Target, a bacterial plasmid stabilization protein: MYTIVVSHSAEKDLERLPNAILKRVVIAIDGLASEPRPSGCKKLKGEKEQLYRVRIGDYRIIYMIADKIQVVDIRRIRHRKEVYE

Starting binder, a 117-residue nanobody: QVQLAESGGGLVQPGGSLRLSCSASGGFGLVKSVGWYRQAPGKQRELVASIRRWSGGTTNYADSVKGRFTISRDNVEKRVYLEMNNLKPEDTAVYYCNADSYLGDYWGQGTQVTVSS

Modelled complex:
């Protein structure tokens, strides 16, 4: 089982989610403890860290996996429009 | 809305044990952490133990209960427990379950624990 750690930024993101998505996102985060690379996850290229994202509706959970210490670090939960530059 | 129910309080002799249980209507689905607090007559409510949803289920204990009390979570039964061993008269208090949720902060009605000869 991986340890789920949630960043301060991700905690704030969770507090701002619409209630309809909030429960689904929390369930998805819980699931990363037993399967950090679920079906449909995508590794984000060009990062020094091993960053991944999973989609929940119009939102993305951005997280890092540290396999050696079995940690999943939840970095952000962003709307898909917020991730464009 | 989360409605909490405590059980397991009672009267025990010094050195005895009790196990408190906290359940939530609809479960703990959006709860970030669960805590046990206690309030003795004439004293302020104090944190006894807490357990976080994430960060490995990190636990925190008041210094006065470390090594004697254990908080645990059963995700299948959707309950949080406080195992209290080697009870002392100073542990006498009303014990409250608290759920710190994304949707608000919720408290149970409390259960009396009395440690007396």
């Amino acid at each position: 089982m991986y340890t789920i750690v949630v960043s301060h930024s991700a905690e704030k993101d969770l507090e701002r989610l619409p209630n309809a998505i909030l429960k689904r996102v929390v369930i998805a985060i819980d699931g990363l403890a037993s399967e950090p690379r679920p079906s449909g996850c995508k590794k984000l290229k060009g990062e020094k860290e091993q960053l991944y994202r999973v989609r929940i509706g119009d939102y993305r959970i951005i997280y890092m996996i540290a396999d050696k210490i079995q940690v999943v670090d939840i970095r952000r939960i962003r709307h898909r429009k917020e991730v464009y530059e | 809305q989360v409605q909490l129910a405590e059980s397991g309080g009672g009267l025990v002799q010094p050195g005895g044990s009790l196990r408190l249980s906290c359940s939530a209507s609809g479960g703990f689905g959006l709860v970030k952490s669960v805590g046990w607090y206690r309030q003795a007559p004439g004293k302020q409510r104090e944190l006894v133990a807490s357990i976080r949803r994430w960060s490995g289920g990190t636990t925190n204990y008041a210094d006065s209960v470390k090594g004697r009390f254990t908080i645990s979570r059963d995700n299948v039964e959707k309950r949080v427990y406080l195992e209290m061993n080697n009870l002392k008269p100073e542990d006498t208090a009303v014990y409250y379950c608290n759920a710190d949720s994304y949707l608000g902060d919720y408290w149970g009605q409390g259960t009396q624990v009395t440690v007396s000869s």

The site combined a target strand (T3 to V6), helical positions from E11 to D30, and the intervening loop at L17 and P18. The nanobody, numbered here sequentially and not by an antibody scheme, met it with all three binding loops: L30 and K32 in CDR1, R53, W54 and S55 in CDR2, and Y102 in CDR3. All structures and binding outcomes were computed, and none was measured. Each candidate was built on the baseline, the best design up to that point.

The first candidate was L30G+S55F. L30 had rested against target L22, K23 and V26, while S55 made a backbone hydrogen bond with target I4. Against the starting design, the predicted advantage went to the candidate, which became the baseline. G30 only grazed target V26, but F55 kept the backbone bond and laid its ring against target V5 and V6. In CDR3, Y102 added packing with target E11, and L103 with target N19 and L22. Covering the strand's valines plausibly helped, although the two mutations were not separated.

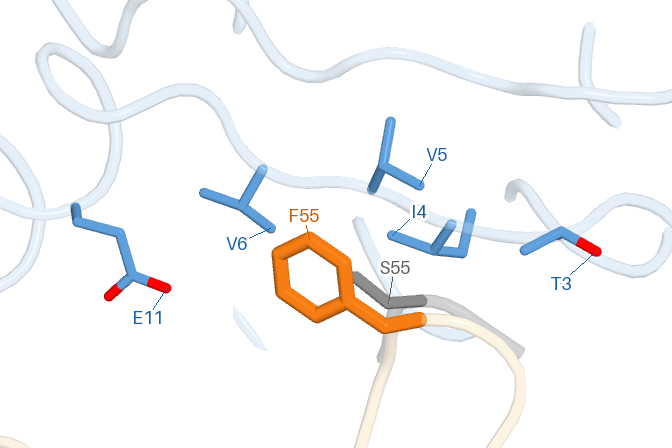
S55F beside target T3 to V6 and E11, with the old side chain gray, the new one orange and the target's residues blue. In every panel, a dashed line is a polar contact in that particular model; the text counts only contacts that most of the models share.

G56I+L103F changed a CDR2 glycine that brushed target T3 and I4, and the leucine lying against target N19 and L22. Bearing these mutations, the binder was predicted to bind much less strongly. No reliable pose emerged. Either larger side chain could have crowded the interface, but there were no contacts to confirm it.

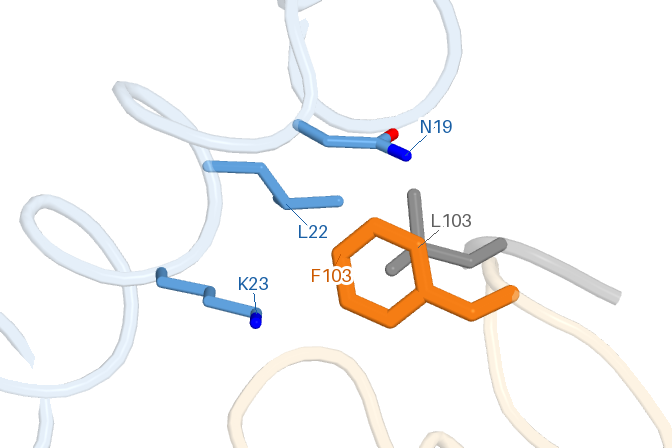
L103F with target N19, L22 and K23.

F28Y+G29A altered two CDR1 residues, neither in steady contact with the target. The predicted effect was strongly unfavorable, and the binder could not be placed with confidence. Contacts did not explain this. Glycine allows backbone angles that other residues resist, so alanine may have disturbed the loop's shape.

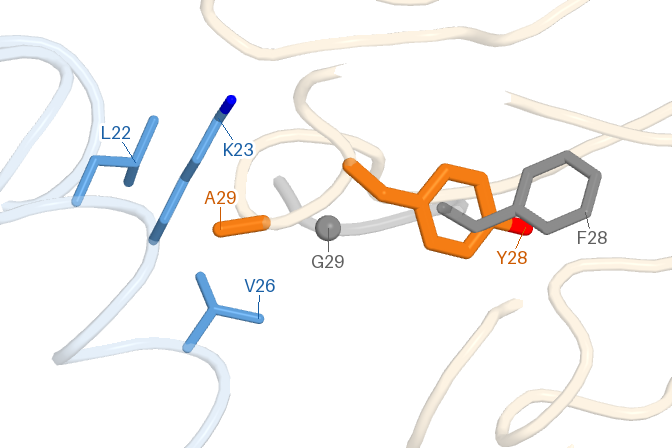
G29A+F28Y overlaid on the baseline pose, with target L22, K23 and V26.

F28Y+L103F paired the same change at the noncontacting F28 with replacement of the leucine beside target N19 and L22. Calculations indicated that this greatly disfavored complex formation, again leaving the pose uncertain. L103F had now appeared in two heavy losses, suggesting that a rigid ring fitted poorly there, though F28Y remained a suspect too.

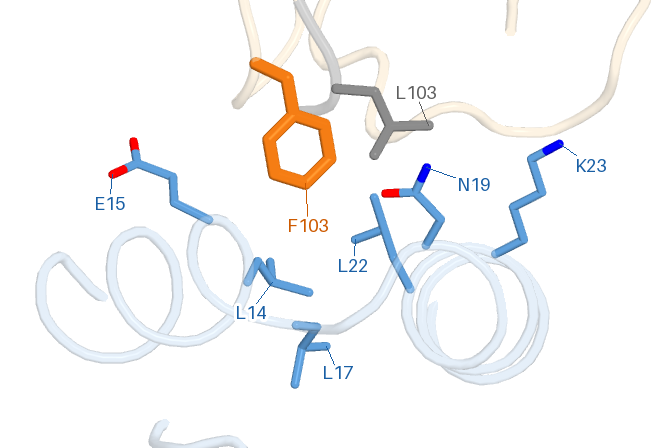
L103F overlaid on the baseline pose, with target L14, E15, L17, N19, L22 and K23.

F28Y+G56I combined the CDR1 tyrosine with a branched residue in place of the glycine skimming target T3 and I4. The baseline held a large predicted advantage, and the candidate had no dependable pose. Isoleucine may have strained the CDR2 turn next to the strand pairing, but its effect could not be told from that of F28Y.

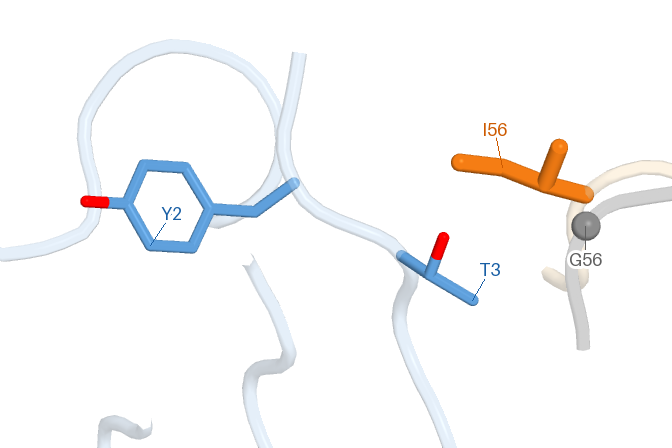
G56I overlaid on the baseline pose, with target Y2 and T3.

In S33T+R53I, the CDR1 serine had no steady target contact, whereas R53 lay against target V26 and formed a salt bridge with target D30. This binder was predicted to bind far more weakly. Neither new residue engaged the target, and the pose shifted. W54 lost its hydrogen bond to target D30, and F55 left target I4 and V5. New contacts, from W54 to the target V6 backbone, F55 to target E11 and Y102 to target V26, did not compensate. The salt bridge had probably helped hold CDR2 in register.

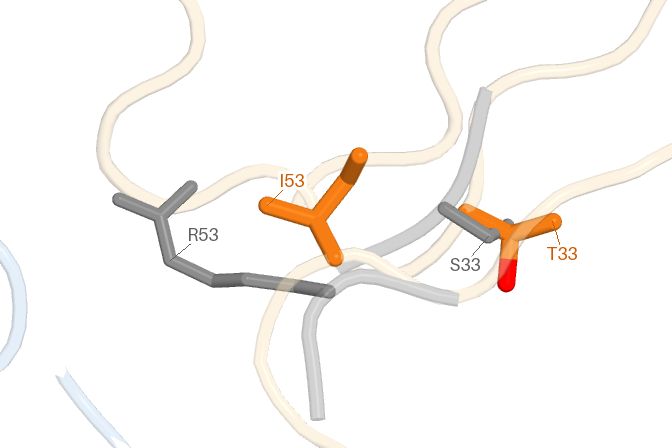
R53I+S33T, with the baseline binder overlaid on the candidate's pose and no target residue near enough to draw.

F55W+Y102Q changed two aromatic residues. F55 had paired with the target I4 backbone and covered target V5 and V6; Y102 had hydrogen-bonded to target E11 and nestled among target E11, L14, E15 and L22. The modelled effect was highly unfavorable, with no trustworthy pose. Glutamine can hydrogen-bond but lacks tyrosine's broad face, a likely cost against those leucines. The bulkier tryptophan may also have contributed.

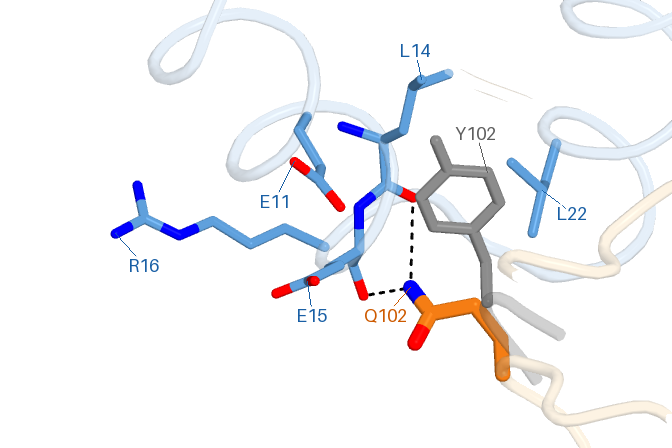
Y102Q with target E11, L14, E15, R16 and L22.

F28Y+L103R again changed the noncontacting F28 and the leucine touching target N19 and L22. Calculations indicated that the pair favored complex formation, and it became the baseline. R103 stayed against target L22 while hydrogen-bonding to target N19 and the backbone of target E15 and L17. Y28 made no steady contact, and W54 lost touch with target L14. Arginine likely suited the helix end and loop because its stem offers nonpolar surface and its tip can reach several carbonyl oxygens. This candidate differed from F28Y+L103F only at 103, so arginine was clearly preferred to phenylalanine, and Y28 was at least tolerable.

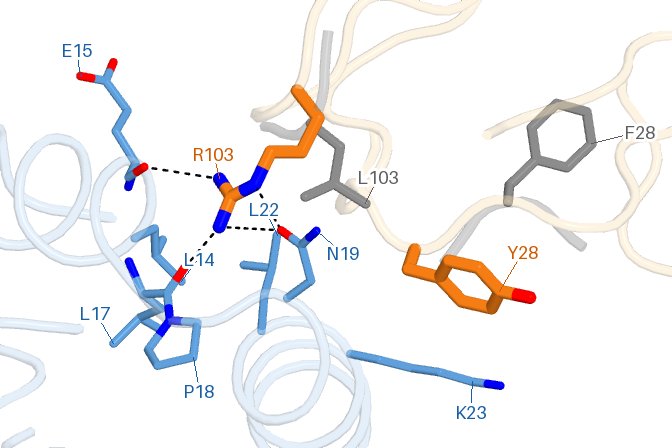
L103R+F28Y with target L14, E15, L17, P18, N19, L22 and K23.

G29T+G30Y replaced two CDR1 glycines that lightly touched target L22 and, for G30, target V26. In the predicted comparison, the baseline came out ahead. Yet T29 reached target K23, and Y30 met target L22 and K23 and hydrogen-bonded to the target N19 backbone. The added contacts did not explain the loss; reduced loop freedom may have outweighed them.

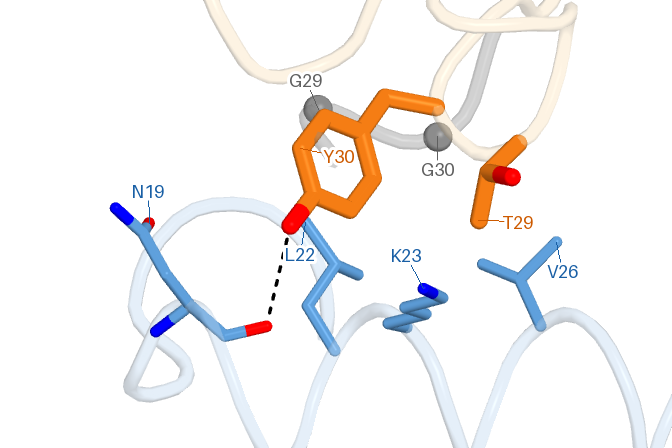
G30Y+G29T with target N19, L22, K23 and V26.

R53P+R103M removed the arginine at target V26 and D30, along with the one bonded to target E15, L17 and N19. With both mutations, the binder was expected to bind much less strongly. It took a different pose, with P53 making no steady contact and M103 lying against target K23 and V26. Neither side chain could replace arginine's hydrogen bonds, which had probably fixed the orientation, and proline may also have distorted CDR2.

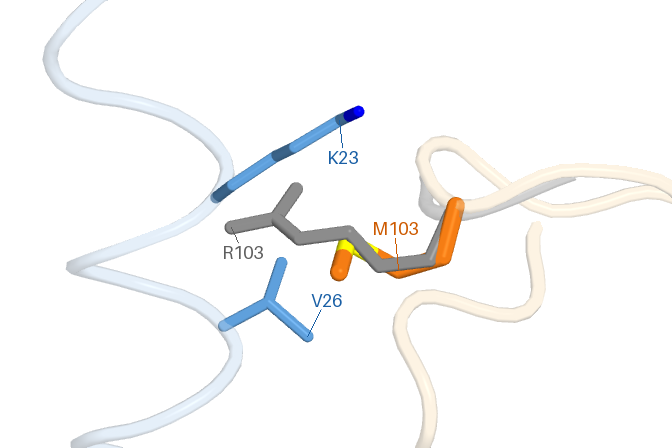
R103M with target K23 and V26, the baseline binder overlaid on the candidate's pose.

Y28S+R53A shortened the noncontacting Y28 and the arginine that engaged target V26 and D30. The predicted effect was unfavorable. Neither S28 nor A53 contacted the target steadily. Losing the salt bridge was the likeliest cause, as in the other candidates lacking R53. The decline was milder here, perhaps because the loop accommodated alanine more easily than isoleucine or proline, although the accompanying mutations differed.

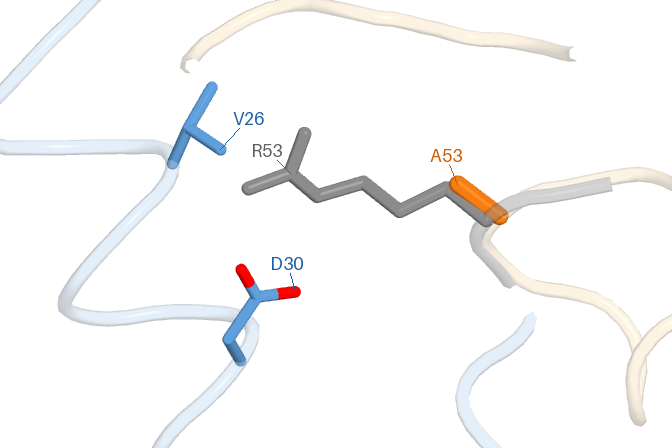
R53A with target V26 and D30.

Y28S+W54F joined the same change at Y28 to replacement of the tryptophan that spanned target I4, V6, V26 and I29 and hydrogen-bonded to target D30. Calculations indicated that this strongly disfavored the complex. S28 stayed clear of the target, and F54 retained target I4, V6 and I29 but lost V26 and D30. Phenylalanine is smaller and lacks the indole NH, so it probably filled the hydrophobic patch less fully while leaving the aspartate without one of its partners.

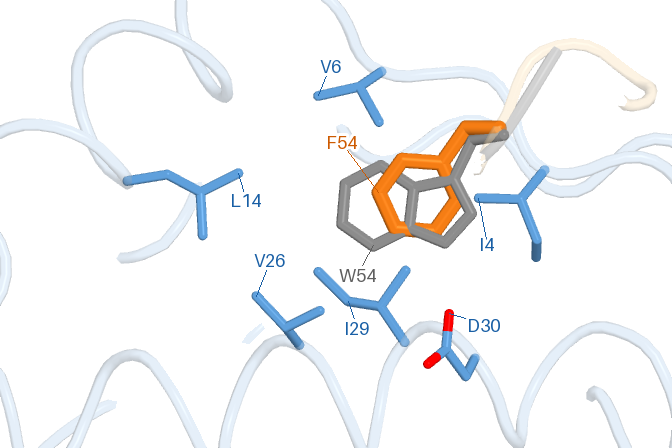
W54F with target I4, V6, L14, V26, I29 and D30.

Y28F+Y102N restored the original residue at noncontacting position 28 and replaced the tyrosine set among target E11, L14, E15 and L22. The predicted advantage lay heavily with the baseline, and no convincing pose was found. Since F28 had been compatible with a well-defined pose earlier, Y102N was the likelier cause. Like glutamine, asparagine could not supply an aromatic surface.

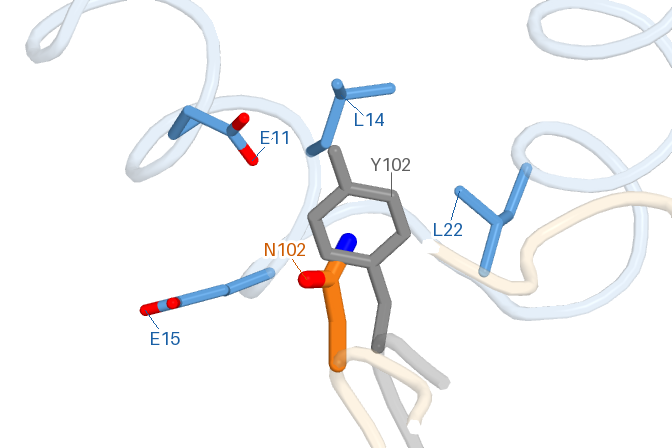
Y102N overlaid on the baseline pose, with target E11, L14, E15 and L22.

G29V+G56D replaced one glycine grazing target L22 and another grazing target T3 and I4. The resulting binder was predicted to bind far less strongly, and its placement was unresolved. Every candidate that changed either glycine had lost ground, consistent with a need for flexibility or little bulk, though neither position was changed alone.

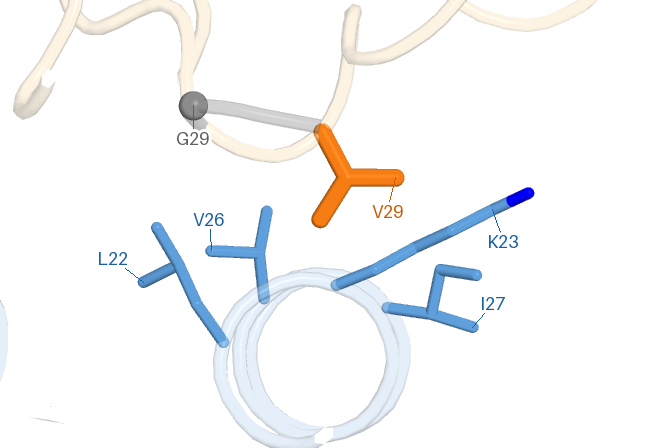
G29V overlaid on the baseline pose, with target L22, K23, V26 and I27.

Y28V+W54K altered the noncontacting tyrosine and the tryptophan at target I4, V6, V26, I29 and D30. The computed effect was strongly unfavorable, and no pose could be trusted. Lysine could in principle pair with the aspartate, but its thin, charged side chain was probably a poor match for the surrounding hydrophobic residues.

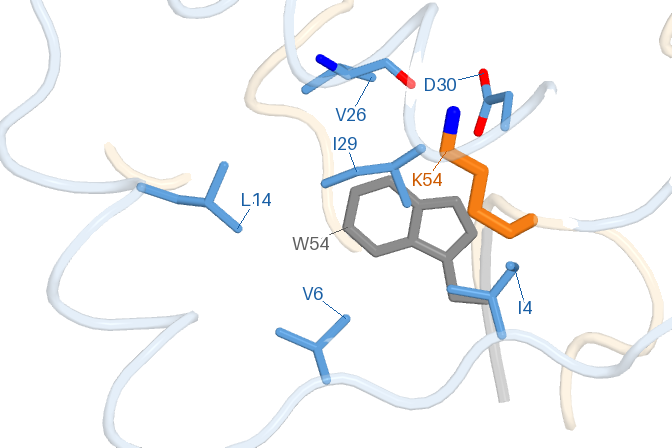
W54K overlaid on the baseline pose, with target I4, V6, L14, V26, I29 and D30.

Y28K+F55M changed Y28, which had no steady contact, and the phenylalanine that bonded to the target I4 backbone and covered target V5 and V6. Calculations indicated that this disfavored complex formation. K28 did not engage the target, and M55 kept the same partners as F55, so contacts alone gave no explanation. A flexible methionine may have covered the valines less well, or lysine may have unsettled CDR1.

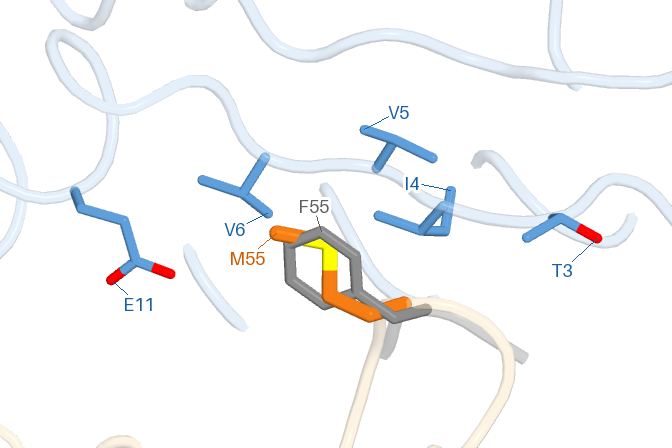
F55M with target T3 to V6 and E11.

The best design overall carried F28Y+L30G+S55F+L103R. It had a confidently modelled interface and was predicted to bind far better than the starting nanobody.

Final sequence: QVQLAESGGGLVQPGGSLRLSCSASGGYGGVKSVGWYRQAPGKQRELVASIRRWFGGTTNYADSVKGRFTISRDNVEKRVYLEMNNLKPEDTAVYYCNADSYRGDYWGQGTQVTVSS

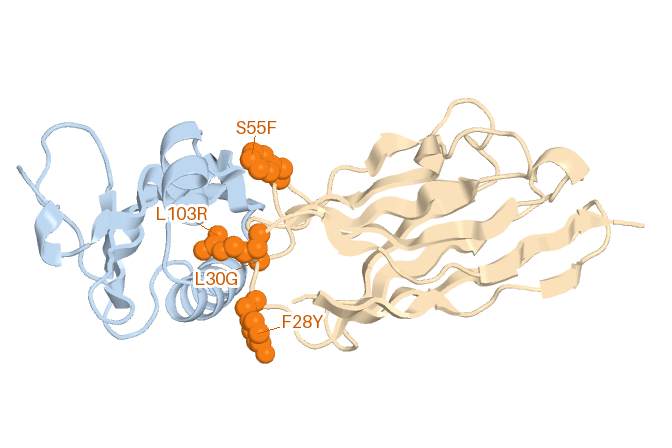
The final complex, with the target pale blue, the binder pale orange and the side chains that differ from the start shown as orange spheres.

For this target, the predictions favored an interface carried by five binder positions. In CDR2, these were arginine at 53 to pair with target D30; tryptophan at 54 to cover target I4, V6, V26 and I29 while donating a hydrogen bond to D30; and phenylalanine at 55, with its backbone bonded to target I4 and its ring over target V5 and V6. In CDR3, they were tyrosine at 102, hydrogen-bonded to target E11 with its ring against target L14, E15 and L22, and arginine at 103, reaching target N19 and the backbone of target E15 and L17.

The predictions argued against removing either arginine, shrinking or charging W54, putting an amide at 102 or phenylalanine at 103, and adding side chains at glycines 29, 30 and 56, even where that created contacts. Position 28 never engaged the target steadily, and its role remained unclear. Because every candidate carried two mutations, most of these preferences for single positions were inferences.